# Substitutions in a nanobody against a bacterial PAS domain-containing protein

The target was a bacterial PAS domain-containing protein.

Target sequence: MPKQSMEQHHEEVVKGIAEQLKPVLEKSPQAIYVYLDDVHKICNKIFADMLGYGSVKEWVEMEAPLSDVIEEDQGNVIAAYENASEKMIASEIGVRVKNVKSGKIIKTRMILAPIAYSGHIFVMHFISRV

Starting nanobody, numbered sequentially along the chain: QLQLQESGPGLVKPSETLSLTCTVSGGSVRAYDAVLSWIRQPPGKGLEWIGHIISSVYTSYNPSLKNRVTISVDTSKNQFSLKLSSVTAADTAVYYCARRMLAFKEGESRGQGTLVTVSS

This is the structural model for those sequences.
């Protein structure tokens, strides 16, 4: 494919998966986030509220969201993400996150569930307080 | 536009540490989904994976390099680095840095490469 066509395909995939997940994000009683690429990500309001962000937009515009996970747990999150993305392995892990406003540590259970869309793998993260 | 550029000494003495830096522009080394890699090609041989770091925290290294490898990230400079200790002539190669996303495997970017010669 020409270089321009590959960029258009990338943008169409990112928009498409975001639109497809929108009803799930809006209706779910559980906190959800998904990374779409290195600059685009989505979440629902429940997730943004859990982490102390003022809005979904505020979280979506942050560059370093892994910093919300305590340092000791970051490796486990990434290993689970790699297994989901590379091998289509779903998992559940315990993860401690920091509320960005209060600094309080929240114990959570995180489900990583891989999904396929337009030939690419995306990972749904479902988060619940423990 | 995402670009990667290797930098560091082109000549390293045997038994010393080879140290290279990759500067990334047009994309973040901290991106959640980013895989940052070092690869090398010895003269007349194929590409050899050295190791990678995912999301700037999770490292994996080629077992054949016997713990001589360290990959690290400097997020303030948007750089990542390779240190290869106790080098010999066998470590002479063209060294490349690369960045890809786990979600979009077709999006790998690679630097132009830098020759490192291990010689007295």
């Amino acid at each position: 494919m020409p270089k321009q066509s590959m960029e258009q395909h990338h943008e169409e995939v990112v928009k498409g998966i975001a639109e497809q997940l929108k009803p799930v994000l809006e209706k779910s009683p559980q906190a959800i986030y998904v990374y779409l690429d290195d600059v685009h990500k989505i979440c629902n309001k429940i997730f943004a509220d859990m982490l102390g962000y003022g809005s979904v937009k505020e979280w979506v515009e942050m560059e370093a969201p892994l910093s919300d996970v305590i340092e000791e747990d970051q490796g486990n999150v990434i290993a689970a993400y790699e297994n989901a993305s590379e091998k289509m392995i779903a998992s559940e892990i315990g993860v401690r996150v920091k509320n960005v406003k209060s600094g309080k540590i929240i114990k959570t259970r995180m489900i990583l569930a891989p999904i396929a869309y337009s030939g690419h793998i995306f990972v749904m993260h479902f988060i619940s307080r423990v | 536009q995402l670009q990667l550029q290797e930098s560091g000494p082109g000549l390293v003495k045997p038994s010393e540490t080879l140290s290279l830096t990759c500067t990334v522009s047009g994309g973040s080394v901290r991106a959640y989904d980013a895989v940052l890699s070092w690869i090398r090609q010895p003269p007349g041989k194929g590409l050899e994976w050295i190791g990678h770091i995912i999301s700037s925290v999770y490292t994996s290294y080629n077992p054949s390099l016997k713990n001589r490898v360290t990959i690290s990230v400097d997020t303030s400079k948007n750089q990542f680095s390779l240190k290869l200790s106790s080098v010999t002539a066998a470590d002479t190669a063209v060294y490349y840095c690369a960045r890809r996303m786990l979600a979009f495997k077709e999006g790998e970017s690679r630097g132009q490469g830098t020759l490192v010669t291990v010689s007295s």

All structures and outcomes below came from computational prediction, and none was measured in an experiment.

## Round 1: Ile54Lys

Ile54Lys, in CDR2, was predicted to impair binding severely. Ile54 had rested against target Ile78 and Glu82, whereas the lysine variant could not be placed reliably on the target. Although lysine might have paired with Glu82, the result suggested that nonpolar contact with Ile78 mattered more. The starting design remained the running best.

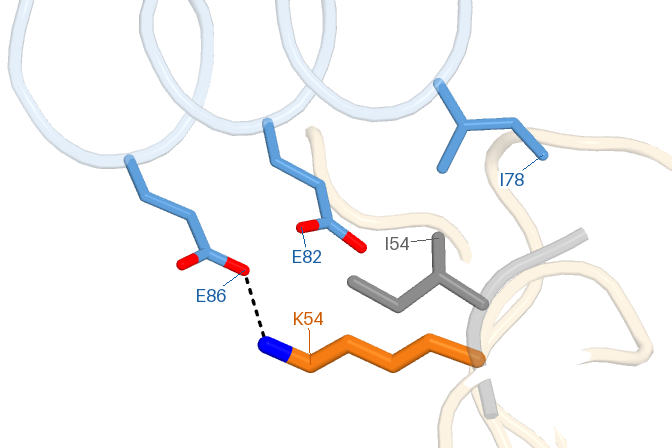
Ile54Lys is shown with the old side chain in gray, the new one in orange, and target Ile78, Glu82 and Glu86 in blue. These views use one predicted model apiece and draw its polar contacts as dashes; only those that persist from model to model count as bonds in the text.

## Round 2: Arg30Asn

The modelled interface improved with Arg30Asn in CDR1, and the substitution was carried forward. Both the long, charged arginine and the shorter, neutral asparagine only grazed target Ala64, so the contacts did not explain the gain.

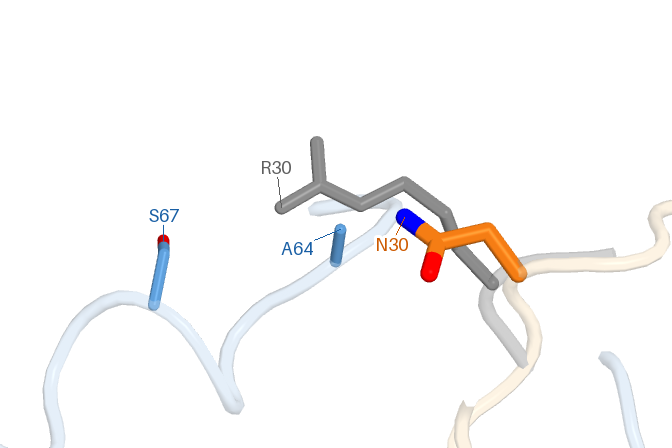
Arg30Asn is shown with target Ala64 and Ser67.

## Round 3: Val57Leu

With Val57Leu in CDR2, the nanobody was expected to be a much weaker binder than the running best. Val57 had nestled against target Leu66, Gln74 and Ile78, and no dependable binding mode emerged with leucine. Both side chains are hydrophobic, so the longer, differently branched leucine probably fitted this patch poorly. Valine was retained.

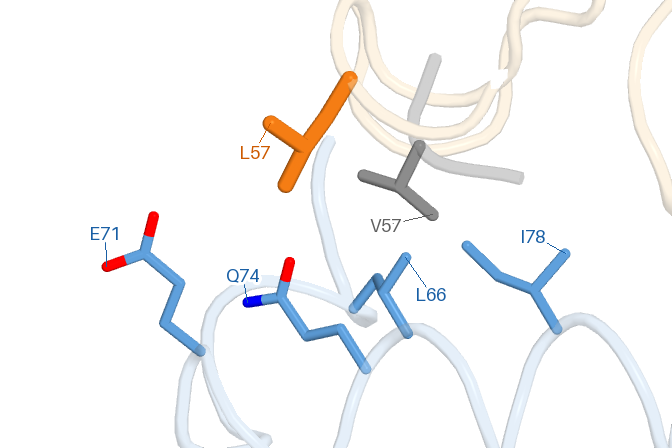
Val57Leu is shown with target Leu66, Glu71, Gln74 and Ile78.

## Round 4: Leu102Asp

The predicted effect of Leu102Asp in CDR3 was strongly negative, and it was not kept. Leu102 had lain against target Tyr81 and Glu86, with a backbone hydrogen bond to Ser85; the variant's position on the target was uncertain. Aspartate likely gave up nonpolar contact with the tyrosine ring while bringing a repelling charge close to Glu86.

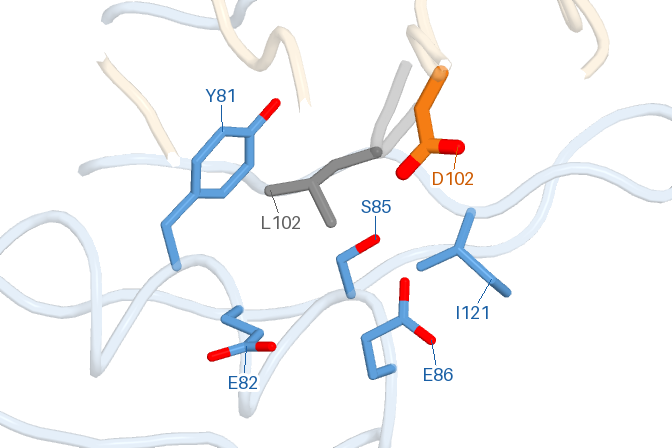
Leu102Asp is overlaid on the earlier design's pose, with target Tyr81, Glu82, Ser85, Glu86 and Ile121.

## Round 5: Phe104Asn

The CDR3 variant Phe104Asn was predicted to bind far more weakly. Phe104 had occupied a site formed by target His10, Val13, Val14, Asp37, His120 and Phe122, and asparagine yielded no convincing complex. A small polar amide presumably could not replace a phenyl ring against these valines and aromatic side chains. The running best was unchanged.

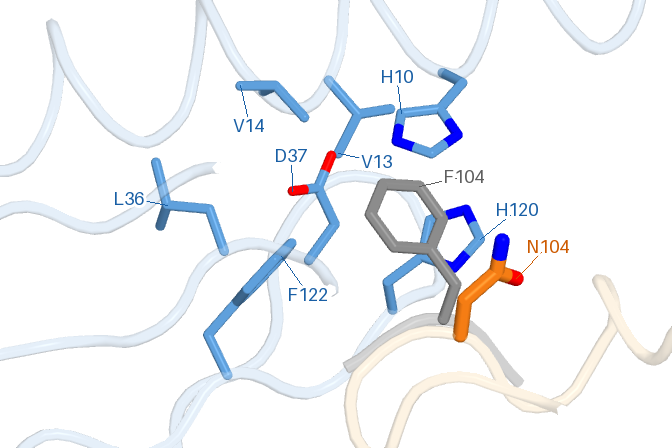
Phe104Asn is overlaid on the earlier design's pose, with target His10, Val13, Val14, Leu36, Asp37, His120 and Phe122.

## Round 6: Ser60Asn

Ser60Asn, in CDR2, was predicted to improve binding. Serine had made only marginal contact with target Glu82, whereas asparagine formed a hydrogen bond to it. The longer side chain plausibly brought a donor within reach of the carboxylate. The running best became Arg30Asn+Ser60Asn.

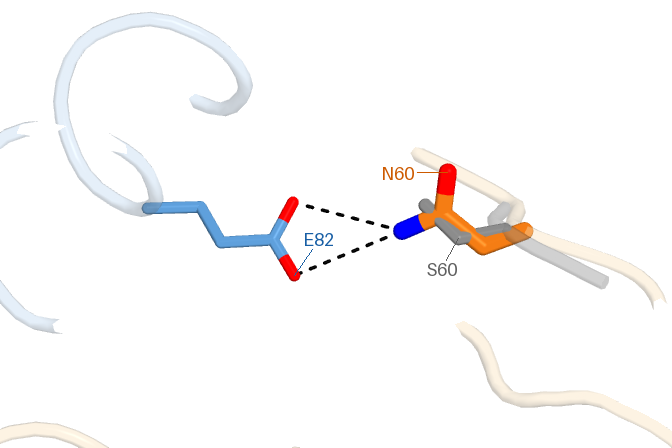
Ser60Asn is shown with target Glu82.

## Round 7: Tyr32Phe

The modelled interface deteriorated sharply with Tyr32Phe in CDR1, so tyrosine stayed. In the running best, Tyr32 formed hydrogen bonds to target Tyr33 and His125 and pressed against Tyr35, Leu66, Ile78, Tyr81 and His125. Phenylalanine kept only the contacts with Tyr35, Leu66 and Tyr81. Elsewhere, binder Asp33 lost target Asp37, and binder Val57 lost target Leu66 and Gln74. Since only a hydroxyl had been removed, its hydrogen bonds appeared to seat the ring and help position the surrounding loops.

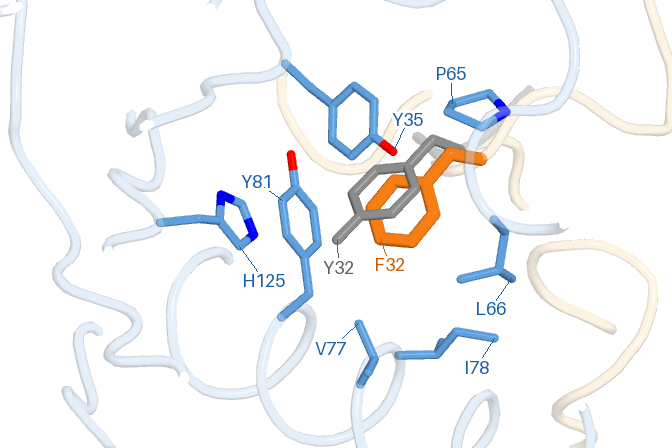
Tyr32Phe is shown with target Tyr35, Pro65, Leu66, Val77, Ile78, Tyr81 and His125.

## Round 8: Tyr32Thr

Tyr32Thr was expected to give a far weaker binder and was set aside. Tyrosine had bonded to target Tyr33 and His125 amid aromatic and aliphatic neighbours, but the threonine variant had no reliable placement. Threonine carries its hydroxyl close to the backbone and has no ring. Together with Tyr32Phe, this suggested that the site needed both the aromatic surface and a hydroxyl at its tip.

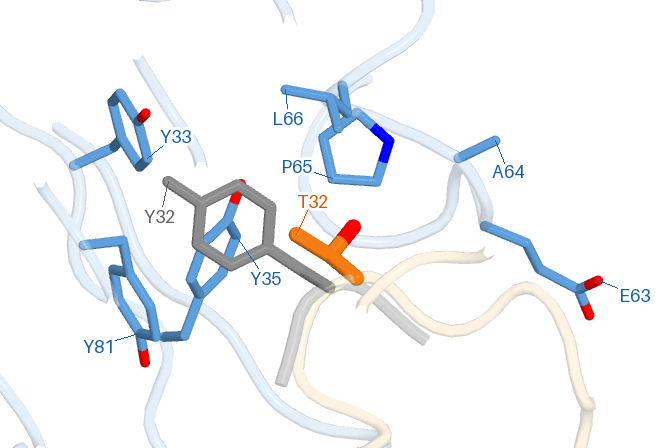
Tyr32Thr is shown with target Tyr33, Tyr35, Glu63, Ala64, Pro65, Leu66 and Tyr81.

## Round 9: Phe104Asn

Phe104Asn, now made in a running best that included Ser60Asn, again had a strongly negative predicted effect and was dropped. The phenyl ring had still sat among target His10, Val13, Val14, Asp37, His120 and Phe122, and without it the complex was again uncertain. The added hydrogen bond in CDR2 evidently could not compensate.

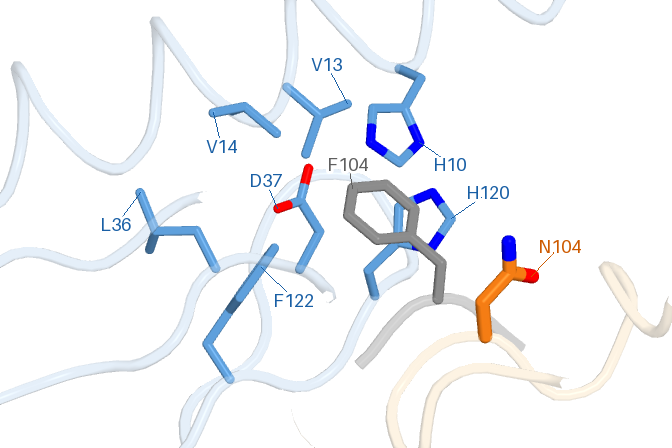
Phe104Asn is superimposed on the earlier design's pose beside target His10, Val13, Val14, Leu36, Asp37, His120 and Phe122.

## Round 10: Phe104Tyr

Phe104Tyr was predicted to impair binding greatly. Tyrosine gained a hydrogen bond to target His10 and stayed against His10, Asp37 and His120, but lost phenylalanine's contacts with Val13, Val14 and Phe122. Binder Tyr32 also lost its hydrogen bonds to target Tyr33 and His125 and its contact with Ile78. The hydroxyl may have been poorly tolerated in the nonpolar part of the site, displacing the ring and shifting the nanobody. Phenylalanine was retained.

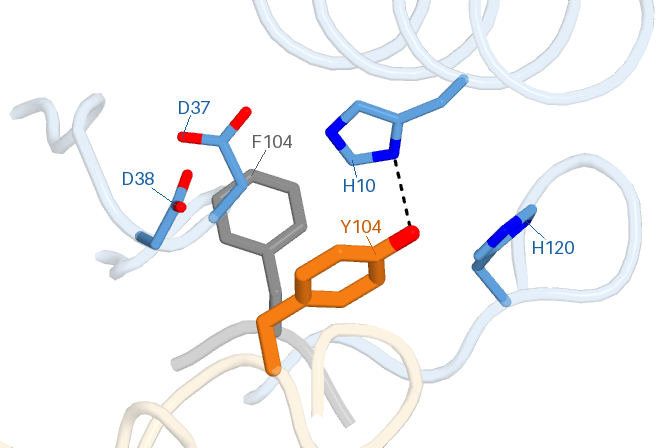
Phe104Tyr is shown with the old binder laid onto the new pose, beside target His10, Asp37, Asp38 and His120.

## Round 11: Phe104Gln

With Phe104Gln, the nanobody was predicted to bind much more weakly, and the running best stood. The ring's contacts, including those with target Val13, Val14 and Phe122, gave way to an uncertain binding mode. Glutamine reaches further than asparagine, yet that did not rescue the interface. Every replacement tried here was more polar than phenylalanine, which pointed to a need for hydrophobic bulk.

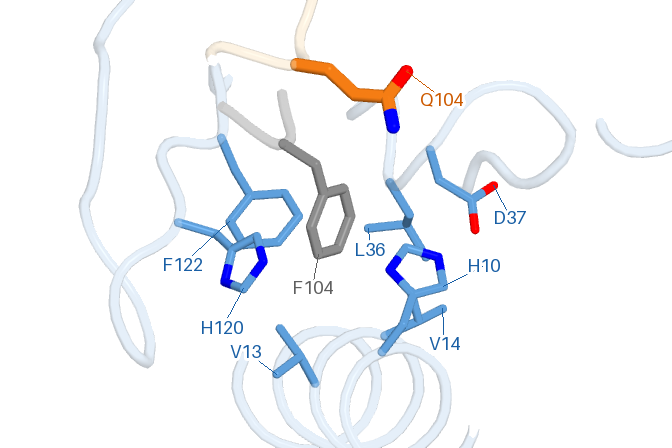
Phe104Gln is shown with target His10, Val13, Val14, Leu36, Asp37, His120 and Phe122.

## Round 12: Tyr58Phe

Tyr58Phe, in CDR2, made the modelled interface deteriorate severely and was not adopted. Tyr58 had lain along a target helix at Gly75, Ile78 and Ala79. Phenylalanine kept Ile78 but exchanged the others for Glu82, suggesting that the ring had slid along the helix. The tyrosine hydroxyl had shown no hydrogen bond to the target, so the size of the loss was not fully explained.

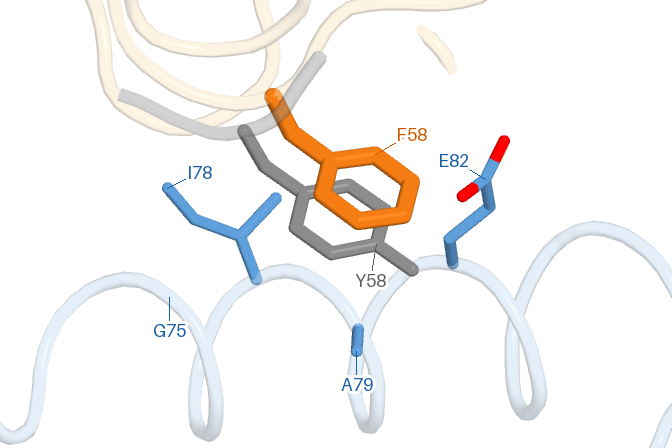
Tyr58Phe is shown with target Gly75, Ile78, Ala79 and Glu82.

## Round 13: Tyr58Val

The predicted effect of Tyr58Val was negative, though less so than that of Tyr58Phe. Valine still touched target Gly75 and Ile78 but not Ala79, and neighbouring binder Val57 lost its contact with Ile78. Preserving more of tyrosine's footprint may have made this the milder replacement, with placement on the helix counting for more than a ring alone. Tyr58 was kept.

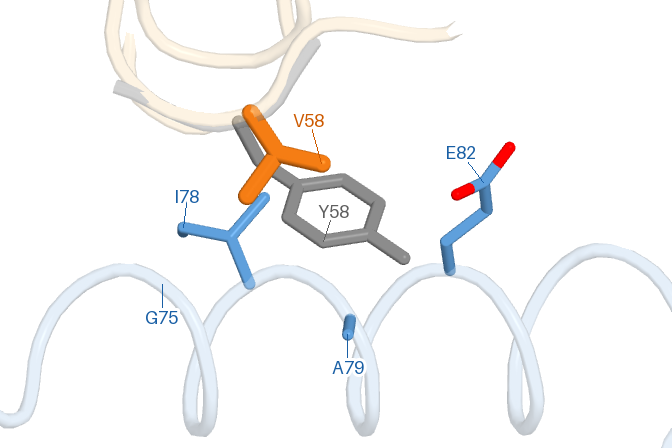
Tyr58Val is shown with target Gly75, Ile78, Ala79 and Glu82.

## Round 14: Lys105Pro

The CDR3 variant Lys105Pro was predicted to bind more tightly and became the running best. Lysine had formed a hydrogen bond to target Ser85 and a salt bridge with Glu86, whereas proline made no consistent contact. Binder Asp33 also lost a hydrogen bond to target Tyr81, and binder Met101 lost contact with target His10.

In exchange, binder Glu106 gained a hydrogen bond to His10, and binder Tyr32 gained packing against target Tyr33. Proline restricts the backbone, so it may have favored a loop shape that served other residues well enough to outweigh the losses.

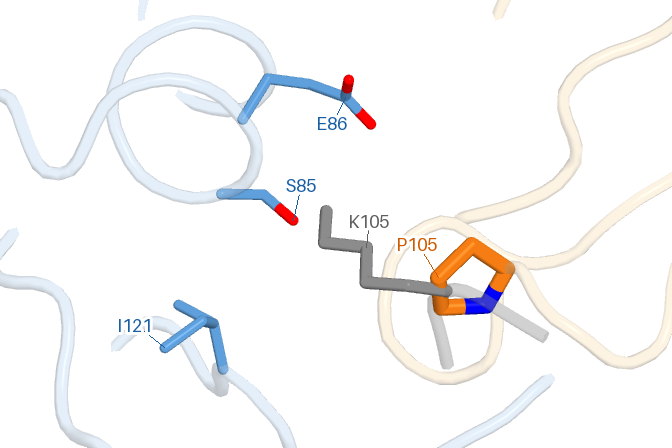
Lys105Pro is shown with target Ser85, Glu86 and Ile121.

## Round 15: Gly107Phe

Gly107Phe, in CDR3, left predicted binding essentially unchanged and was not carried forward. Glycine had no persistent contact with the target, while phenylalanine reached target Met6, Glu7 and His10. However, binder Glu106 lost its hydrogen bond to His10, which may have cancelled any benefit of the added packing.

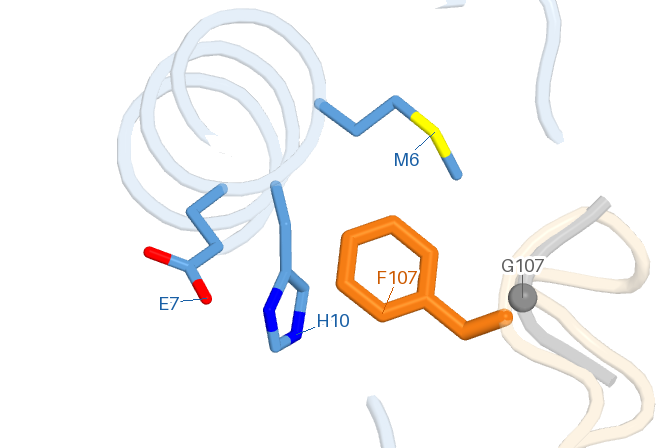
Gly107Phe is shown with target Met6, Glu7 and His10.

## Arg30Asn+Ser60Asn+Lys105Pro

The best design overall carried Arg30Asn+Ser60Asn+Lys105Pro. It was expected to be a much stronger binder than the starting nanobody, and its interface was modelled with confidence.

Final sequence: QLQLQESGPGLVKPSETLSLTCTVSGGSVNAYDAVLSWIRQPPGKGLEWIGHIISSVYTNYNPSLKNRVTISVDTSKNQFSLKLSSVTAADTAVYYCARRMLAFPEGESRGQGTLVTVSS

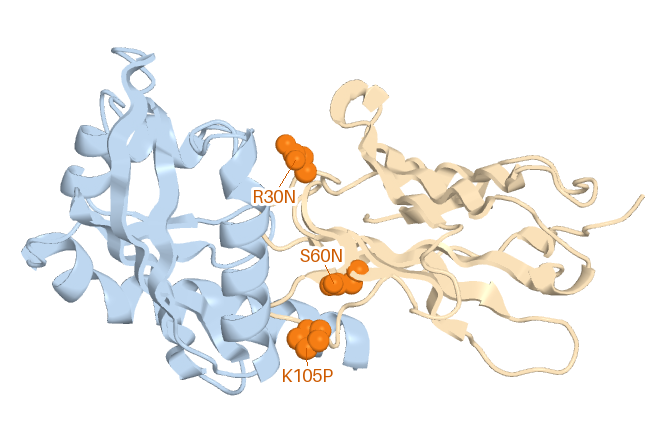
The whole final complex is shown with the target in pale blue, the binder in pale orange and the side chains that differ from the start as orange spheres.

## What the predictions favored against this target

The predictions favored aromatic anchors with different needs. Binder position 32 called for tyrosine, with its ring among target Tyr35, Leu66 and Tyr81 and hydrogen bonds to Tyr33 and His125. Position 104 called for nonpolar phenylalanine against target Val13, Val14 and Phe122.

Binder Ile54, Val57 and Tyr58 covered the helix around target Ile78, and binder Leu102 met Tyr81 further along it; each was preferred to every replacement tried. Asparagine at binder position 60 added a hydrogen bond to target Glu82. Binder Arg99 and Arg100 formed salt bridges with target Asp38 and Glu86, respectively, but were never varied. Asparagine at position 30 and proline at 105 were favored despite little or no direct contact.

The predictions argued against charge at binder positions 54 and 102, polar groups at 104, a longer side chain at 57, and removal of the tyrosine hydroxyl at 32 or 58. They favored leaving these packed positions intact, even when a substitution looked conservative, and adjusting the residues around them.